Engineer: The target is a nucleotidyltransferase domain-containing protein from the Asgard group: MSNMITSNQEENLTHLVESFKMELSPLFKKYNVSFAYFGGSWVRGKQSAFSDMDIFVSLPSLVTLSSEEIFVLLSDFSRKACEITKQDTLEITVLERIPLHVQFQAIKDGILLYEENKDIRINFIENLLKYYYDHKIWYHNYLSQAVEG

The starting design is an 85-residue minibinder: NDDDEINEANNARLNALLSEREDLYLEVMATVEGYLEAVEELADAGEFVLAKKLLIEAKDIFEERWEYIDAVMDKIYEVLRKLRQ

Backbone model:
């Protein structure tokens, strides 16, 4: 009984992911998305009637745009993604615009939907991992100074 | 094709290793933060010798446990190298 329920949930997630890969890939290409992950409570197995479906996208080209241009672009992108997938609760989140630890969680727990070039995604992950290395050095120095003082 | 299957396996291994690293990291930080809370309580009570002893222990635990995180990081970089191929 429980195994059948778990199997059905896994099959539903797999079909949803396959559907998103097919439906969203042309849109990701149109907006110059470097790579994308599917995340949120749906992926973590905590879905409810109010659960968000989060799509985390890498959009390095936004760095050249004003806040107003970014708002317009993301509003249009988000609207089209909801229309194509028929998912009113789908949200587009730009990885470059959220804190590094949230970026890490999105990649660690997420399901890869799309990548234009694997070197870009791998470089992104390597740069995130430097965050933990820099944090180690900072925290070690903090403890060492506290011991001395 | 066969490259897609190998990449899927390497991506799955990457995610498992990232999760293992995160679990180790959270365990280390929770442990050190517990020590720092005790240090603050001892310092507030005027027990400065004991507070310093716990700070030294916190530093030693941080250094020792981070070696396990470094070992997982080596495996992560190996998988990332395979994914580039």

Where do they meet?

Analyst: The binder's two helices cover a mostly helical site running from target His101 to Val147. All structures and effects here are computed predictions, plausible but unmeasured.

Engineer: Call the running best the template; edits are always to the binder. Leu55 rests on target Ala146 and Val147, Tyr77 grazes Glu126 and Leu129, and Leu83 contacts Ile122. Is the effect of Leu55→Trp + Tyr77→Arg + Leu83→Val positive, negative or null?

Analyst: Strongly negative, in prediction. The mutant cannot be placed reliably, so contacts offer no explanation.

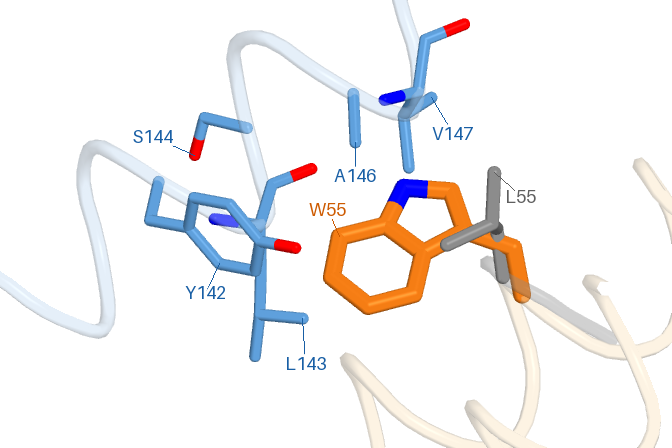
Leu55→Trp overlaid on the template's pose near Ala146 and Val147, with the old side chain gray, the new orange and target residues blue. In every panel, a dashed line is a polar contact in that particular model; a bond that most other predictions lack is treated as absent in the text.

Engineer: Glu22 contacts target Phe104 and Lys108 and hydrogen-bonds to Gln105 and Tyr132. Glu33 skims Tyr139; Lys59 lies against Leu143, Ser144 and Val147. Would Glu22→Asp + Glu33→Arg + Lys59→Ile hurt the grip?

Analyst: Yes, predicted binding weakens. Asp22 forms a salt bridge with Lys108 but loses both hydrogen bonds, Arg33 finds no steady partner, and Ile59 misses Ser144. Shorter reach at 22 and 59 may contribute.

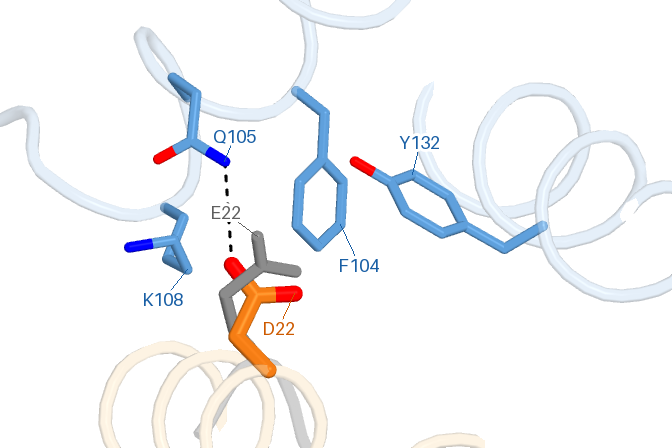
Glu22→Asp beside target Phe104, Gln105, Lys108 and Tyr132.

Engineer: Leu14 brushes target Ile125, Leu36 meets Leu143, and Phe62 nestles against Tyr139, His140 and Leu143. What would you expect from Leu14→Gln + Leu36→Phe + Phe62→Met?

Analyst: Expect much weaker binding. No dependable pose emerges, leaving the cause unclear.

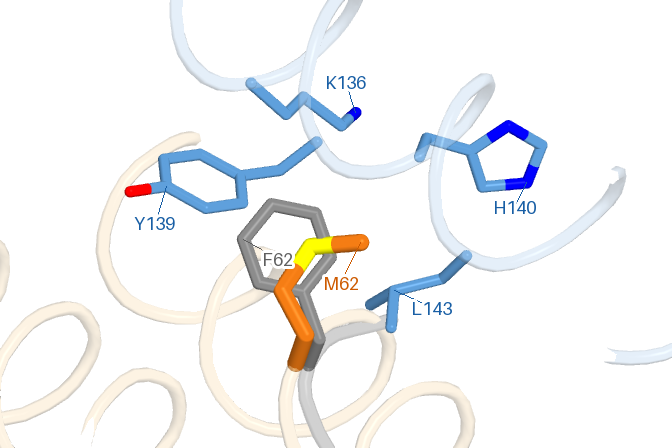
Phe62→Met near target Tyr139, His140 and Leu143.

Engineer: Asn7 grazes target Lys118, Ala12 has no steady contact, and Arg21 leans on Tyr132. Is Asn7→Arg + Ala12→Lys + Arg21→Tyr worth synthesizing for tighter binding?

Analyst: Yes, predictions favor it, and it becomes the template. Tyr21 keeps the Tyr132 contact, while Arg7 and Lys12 find no steady partners. Binder Glu22 gains a salt bridge to Lys108, and Arg84 a backbone hydrogen bond with Lys118. Aromatic packing may help, but credit cannot be divided.

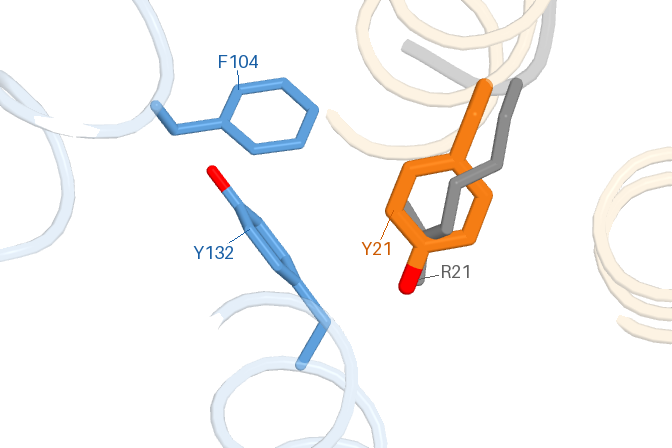
Arg21→Tyr beside target Phe104 and Tyr132.

Engineer: Leu18 sits against target Phe104 and Lys108. Tell me whether Leu18→Ser binds better or worse.

Analyst: Far worse, as modelled. Serine hardly reaches either, and binder Ser19 loses its packing against Lys108. The ring and lysine's hydrocarbon stem probably need a larger nonpolar partner.

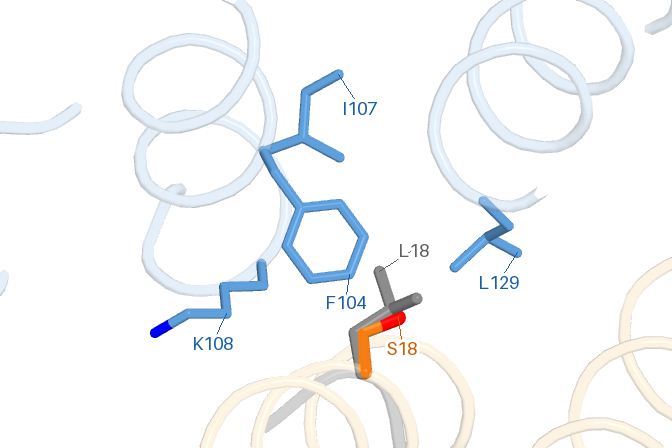
Leu18→Ser near target Phe104 and Lys108.

Engineer: Asn15 hydrogen-bonds to target Gly110's backbone. Arg84 forms salt bridges with Asp119 and Glu126, hydrogen-bonds with Lys118 and Asn123, and contacts Ile122. How does Asn15→Glu + Arg84→Ile affect affinity?

Analyst: Negatively, by prediction. Glu15 only skims Ile107 and Lys108, and Ile84 keeps just Ile122. Losing those polar links is the likely cost.

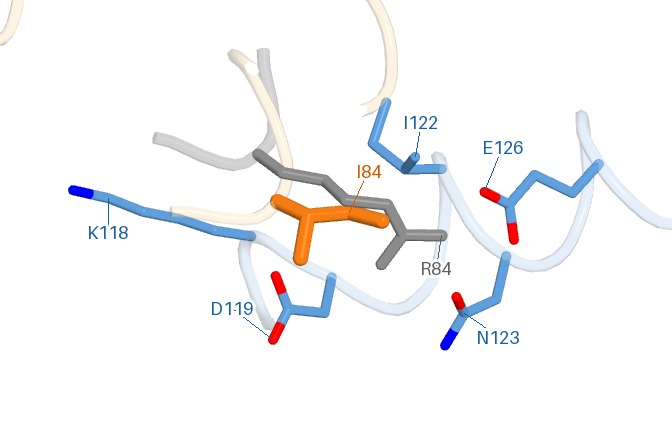
Arg84→Ile near target Asp119, Ile122, Asn123 and Glu126.

Engineer: Leu18 covers target Phe104 and Lys108, Met73 contacts Leu129, and Leu83 meets Ile122. Would Leu18→Arg + Met73→Val + Leu83→Trp loosen the grip?

Analyst: Yes, severely in the model, with no trustworthy placement. Arginine beside Lys108 could be repelled, though nothing isolates that.

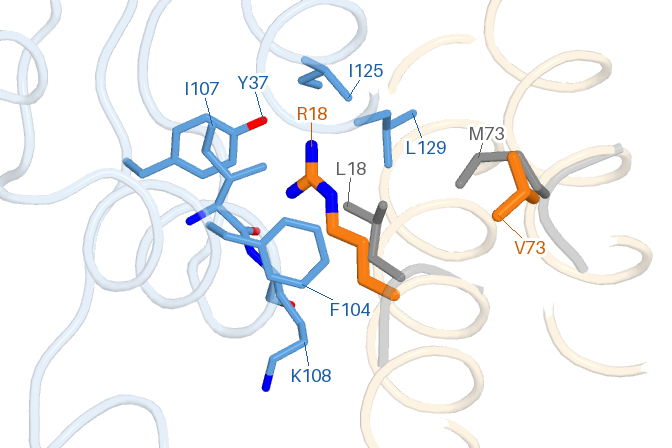
Leu18→Arg + Met73→Val overlaid on the template's pose near target Phe104, Lys108 and Leu129.

Engineer: What would you expect from Leu83→Pro alone, at that Ile122 contact?

Analyst: Expect much weaker binding. Proline makes no lasting contact, and neighboring Arg84 loses Lys118, Ile122 and Asn123. Proline probably distorts the helix end.

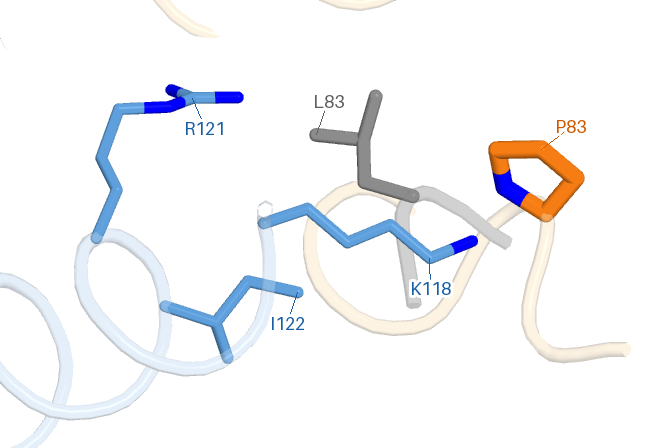
Leu83→Pro near target Lys118, Arg121 and Ile122.

Engineer: Trp66 lies against target Lys136. Is Trp66→Ala worth making?

Analyst: Yes, predicted binding improves, making this the template. Alanine scarcely reaches Lys136, but binder Ile69 now packs there and Ile76 meets Leu129, although Ser19 slips from Lys108. Removing the bulky ring may let the helix settle closer.

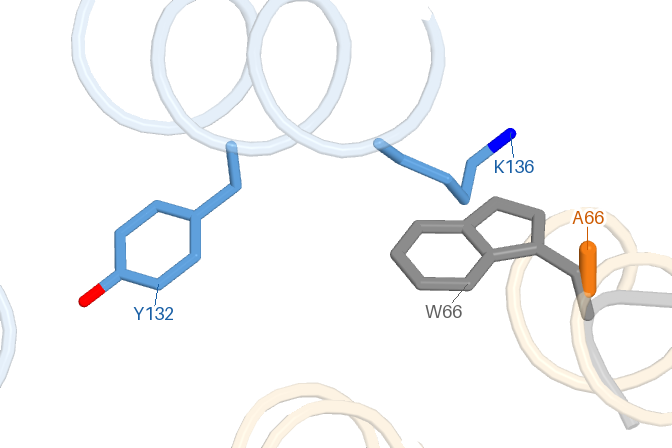
Trp66→Ala near target Tyr132 and Lys136.

Engineer: Tyr21 contacts target Tyr132; Glu63 rests on His140 and hydrogen-bonds to it. Does Tyr21→Trp + Glu63→Ser bind better or worse?

Analyst: Worse, by prediction. Trp21 adds Phe104, while Ser63 keeps the hydrogen bond without the packing. Binder Ile69 and Ile76 lose their new contacts, suggesting the helix shifts.

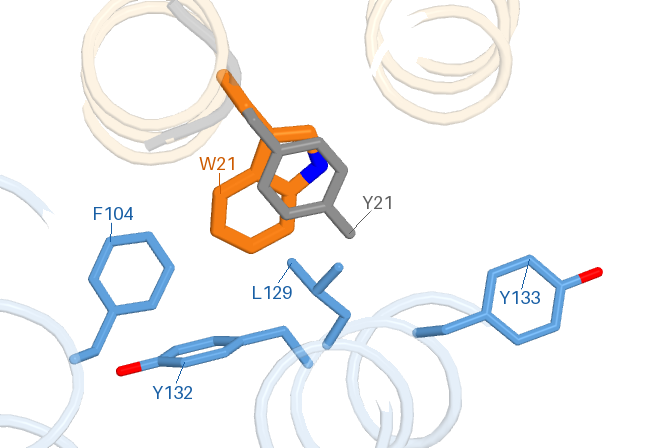
Tyr21→Trp near target Phe104 and Tyr132.

Engineer: Asn15 touches target Lys108 and bonds to Gly110's backbone, Ser19 brushes Lys108 and Asp109, and Tyr21 meets Tyr132. Is Asn15→Trp + Ser19→Thr + Tyr21→Ile positive, negative or null?

Analyst: The predicted effect is strongly negative. Trp15 bonds to Lys108's backbone instead, Thr19 leans on Lys108, and Ile21 trades Tyr132 for Phe104. The lost partners may matter more than their replacements.

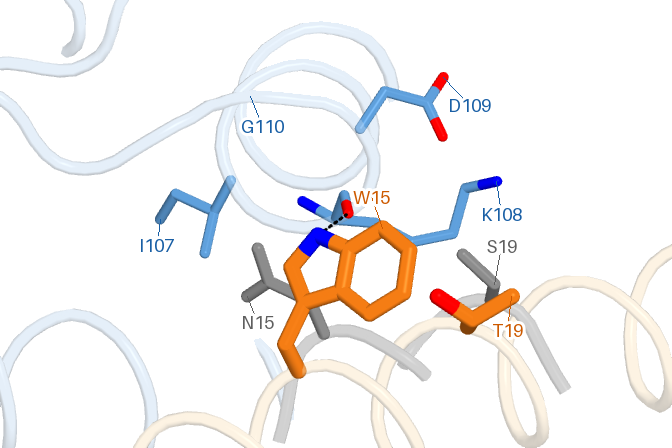
Asn15→Trp + Ser19→Thr near target Lys108, Asp109 and Gly110.

Engineer: Would Leu55→Phe, at the contact with target Ala146 and Val147, hurt?

Analyst: Yes, modelled binding weakens. Phe55 adds Leu143, but amid rearrangements on the other helix, binder Tyr25 loses Tyr132 and its His135 hydrogen bond, and Met29 leaves Tyr139 for Trp138. The larger ring may push the binder askew.

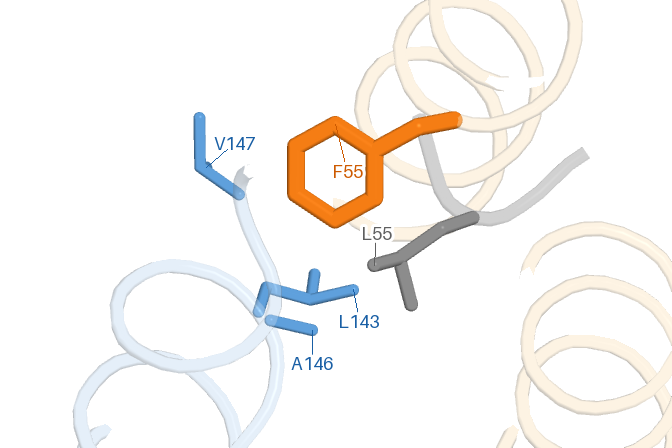
Leu55→Phe beside target Leu143, Ala146 and Val147.

Engineer: Glu22 contacts target Phe104 and forms a salt bridge with Lys108; Met73 rests on Leu129. What would you expect from Glu22→Tyr + Met73→Glu?

Analyst: Expect stronger binding; this becomes the template. Tyr22 spans Phe104, Gln105, Lys108 and Tyr132, Glu73 merely grazes Leu129 and Tyr133, and binder Tyr21 gains Leu129. Broader packing plausibly outweighs the lost salt bridge, though neither edit appears alone.

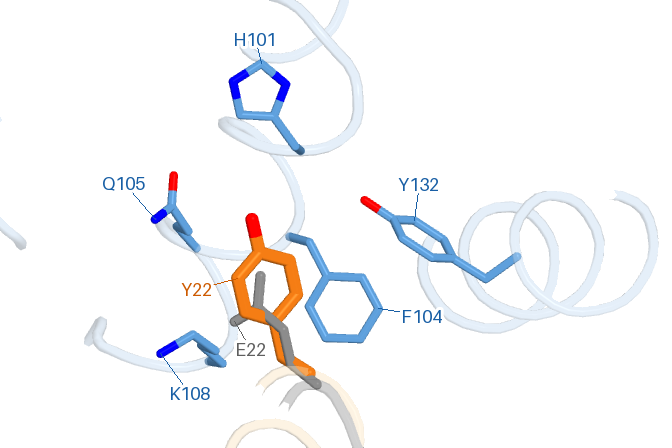
Glu22→Tyr among target Phe104, Gln105, Lys108 and Tyr132.

Engineer: Leu55 meets target Ala146 and Val147, Glu73 grazes Leu129 and Tyr133, and Ile76 contacts Leu129. Is Leu55→Phe + Glu73→Val + Ile76→Asp worth synthesizing?

Analyst: No, it is predicted to bind far worse. Phe55 leaves Val147 for Tyr142 and Leu143, Val73 meets Tyr132 and Tyr133, and Asp76 puts charge against nonpolar Leu129, probably a poor match. Binder Val32 and Leu36 lose Leu143, again suggesting displacement.

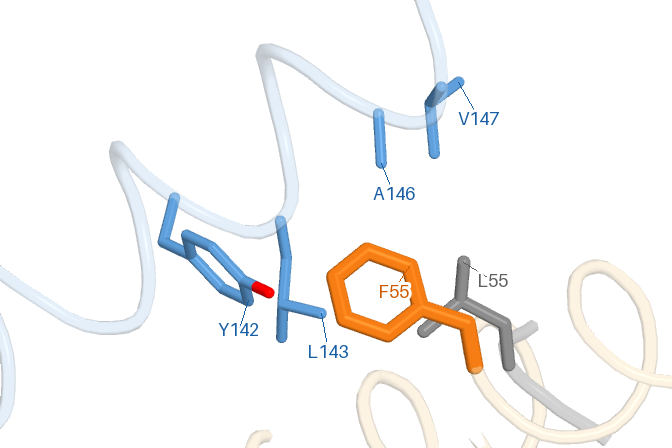
Leu55→Phe near target Tyr142, Leu143, Ala146 and Val147.

Engineer: Leu14 skims target Arg121 and Ile125; Lys52 hydrogen-bonds to Val147's backbone. Is Leu14→Met + Lys52→Glu better or worse?

Analyst: Neither; predicted binding is about equal, so the template stays. Met14 settles onto Ile125, while Glu52 loses the hydrogen bond. The changes may cancel, or both may matter little.

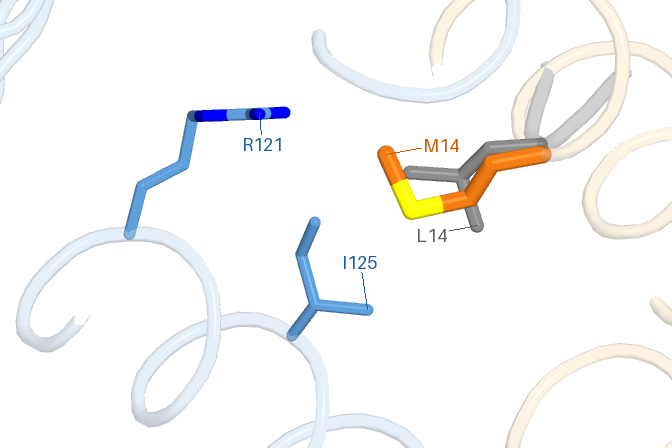
Leu14→Met near target Arg121 and Ile125.

Engineer: Asn11 hydrogen-bonds to target Arg121. Tyr21 covers Phe104, Leu129 and Tyr132, and Tyr22 covers Phe104, Gln105, Lys108 and Tyr132. How does Asn11→Asp + Tyr21→Glu + Tyr22→Trp affect affinity?

Analyst: Negatively, in the model. Asp11 makes a salt bridge with Arg121 and Trp22 adds His101, but Glu21 only brushes Leu129, and binder Tyr25 loses its packing against His135. Losing the ring at 21 may outweigh the gains.

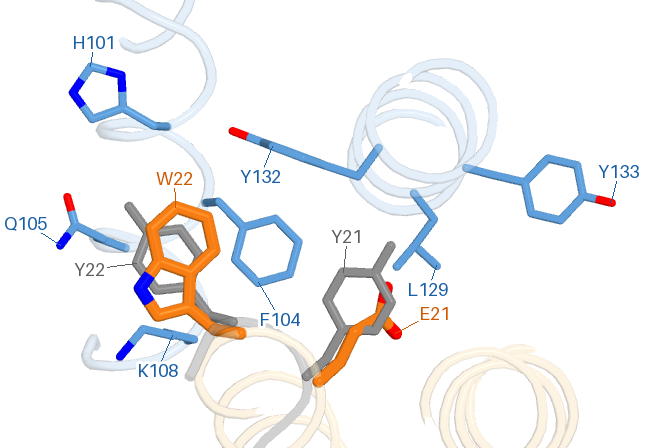
Tyr22→Trp + Tyr21→Glu near target His101, Phe104, Leu129 and Tyr132.

Engineer: Arg7 now pairs with target Glu115, though near positive Arg121. Tyr25 contacts Tyr132 and His135, hydrogen-bonding to the latter. Lys59 lies against Leu143, Ser144 and Val147. Would Arg7→Pro + Tyr25→Asn + Lys59→Phe hurt?

Analyst: Yes, predicted binding weakens. Pro7 loses Glu115 and Asn25 keeps only Tyr132. Phe59 adds His140, apparently without compensating.

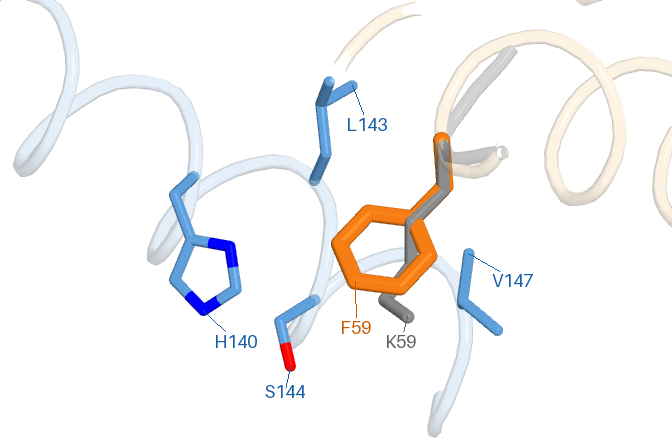
Lys59→Phe near target His140, Leu143, Ser144 and Val147.

Engineer: Which design comes out best?

Analyst: The template carrying Asn7→Arg + Ala12→Lys + Arg21→Tyr + Glu22→Tyr + Trp66→Ala + Met73→Glu. It is predicted to bind far better than the start, with a confidently modelled interface: NDDDEIREANNKRLNALLSEYYDLYLEVMATVEGYLEAVEELADAGEFVLAKKLLIEAKDIFEERAEYIDAVEDKIYEVLRKLRQ

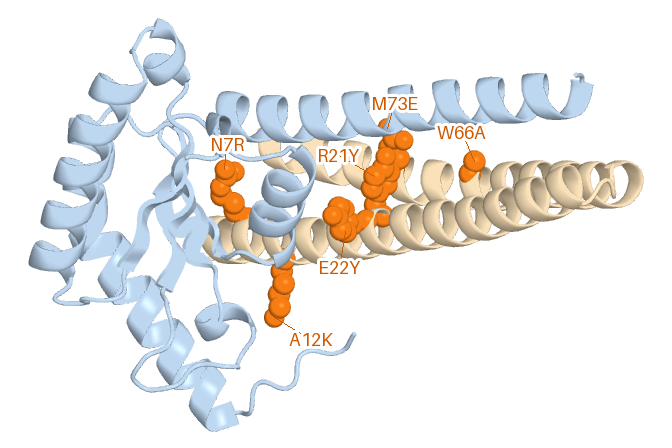
The whole final complex, target pale blue and binder pale orange, with side chains differing from the start as orange spheres.

Engineer: What does this target want?

Analyst: Predictions favor binder Leu18 and tyrosines at 21, 22 and 25 across target Phe104, Lys108, Tyr132 and His135. Nonpolar Val32, Leu36, Leu55 and Phe62 cover the patch from target Tyr139 to Val147, while Ile76 and Leu80 cover Leu129, Ile125 and Ile122. Polar anchors complete the fit: binder Asn15 to Gly110, Glu63 to His140, Asp70 to Lys136, and Arg84 to Asp119 and Glu126.

Single edits give the clearest guidance: favor alanine over tryptophan at 66, and avoid serine at 18, phenylalanine at 55 and proline at 83. Combined edits also caution against negative charge at 21 or 76 and against removing the anchors at 15 and 84. Extra bulk can add local contacts yet worsen the predicted fit overall.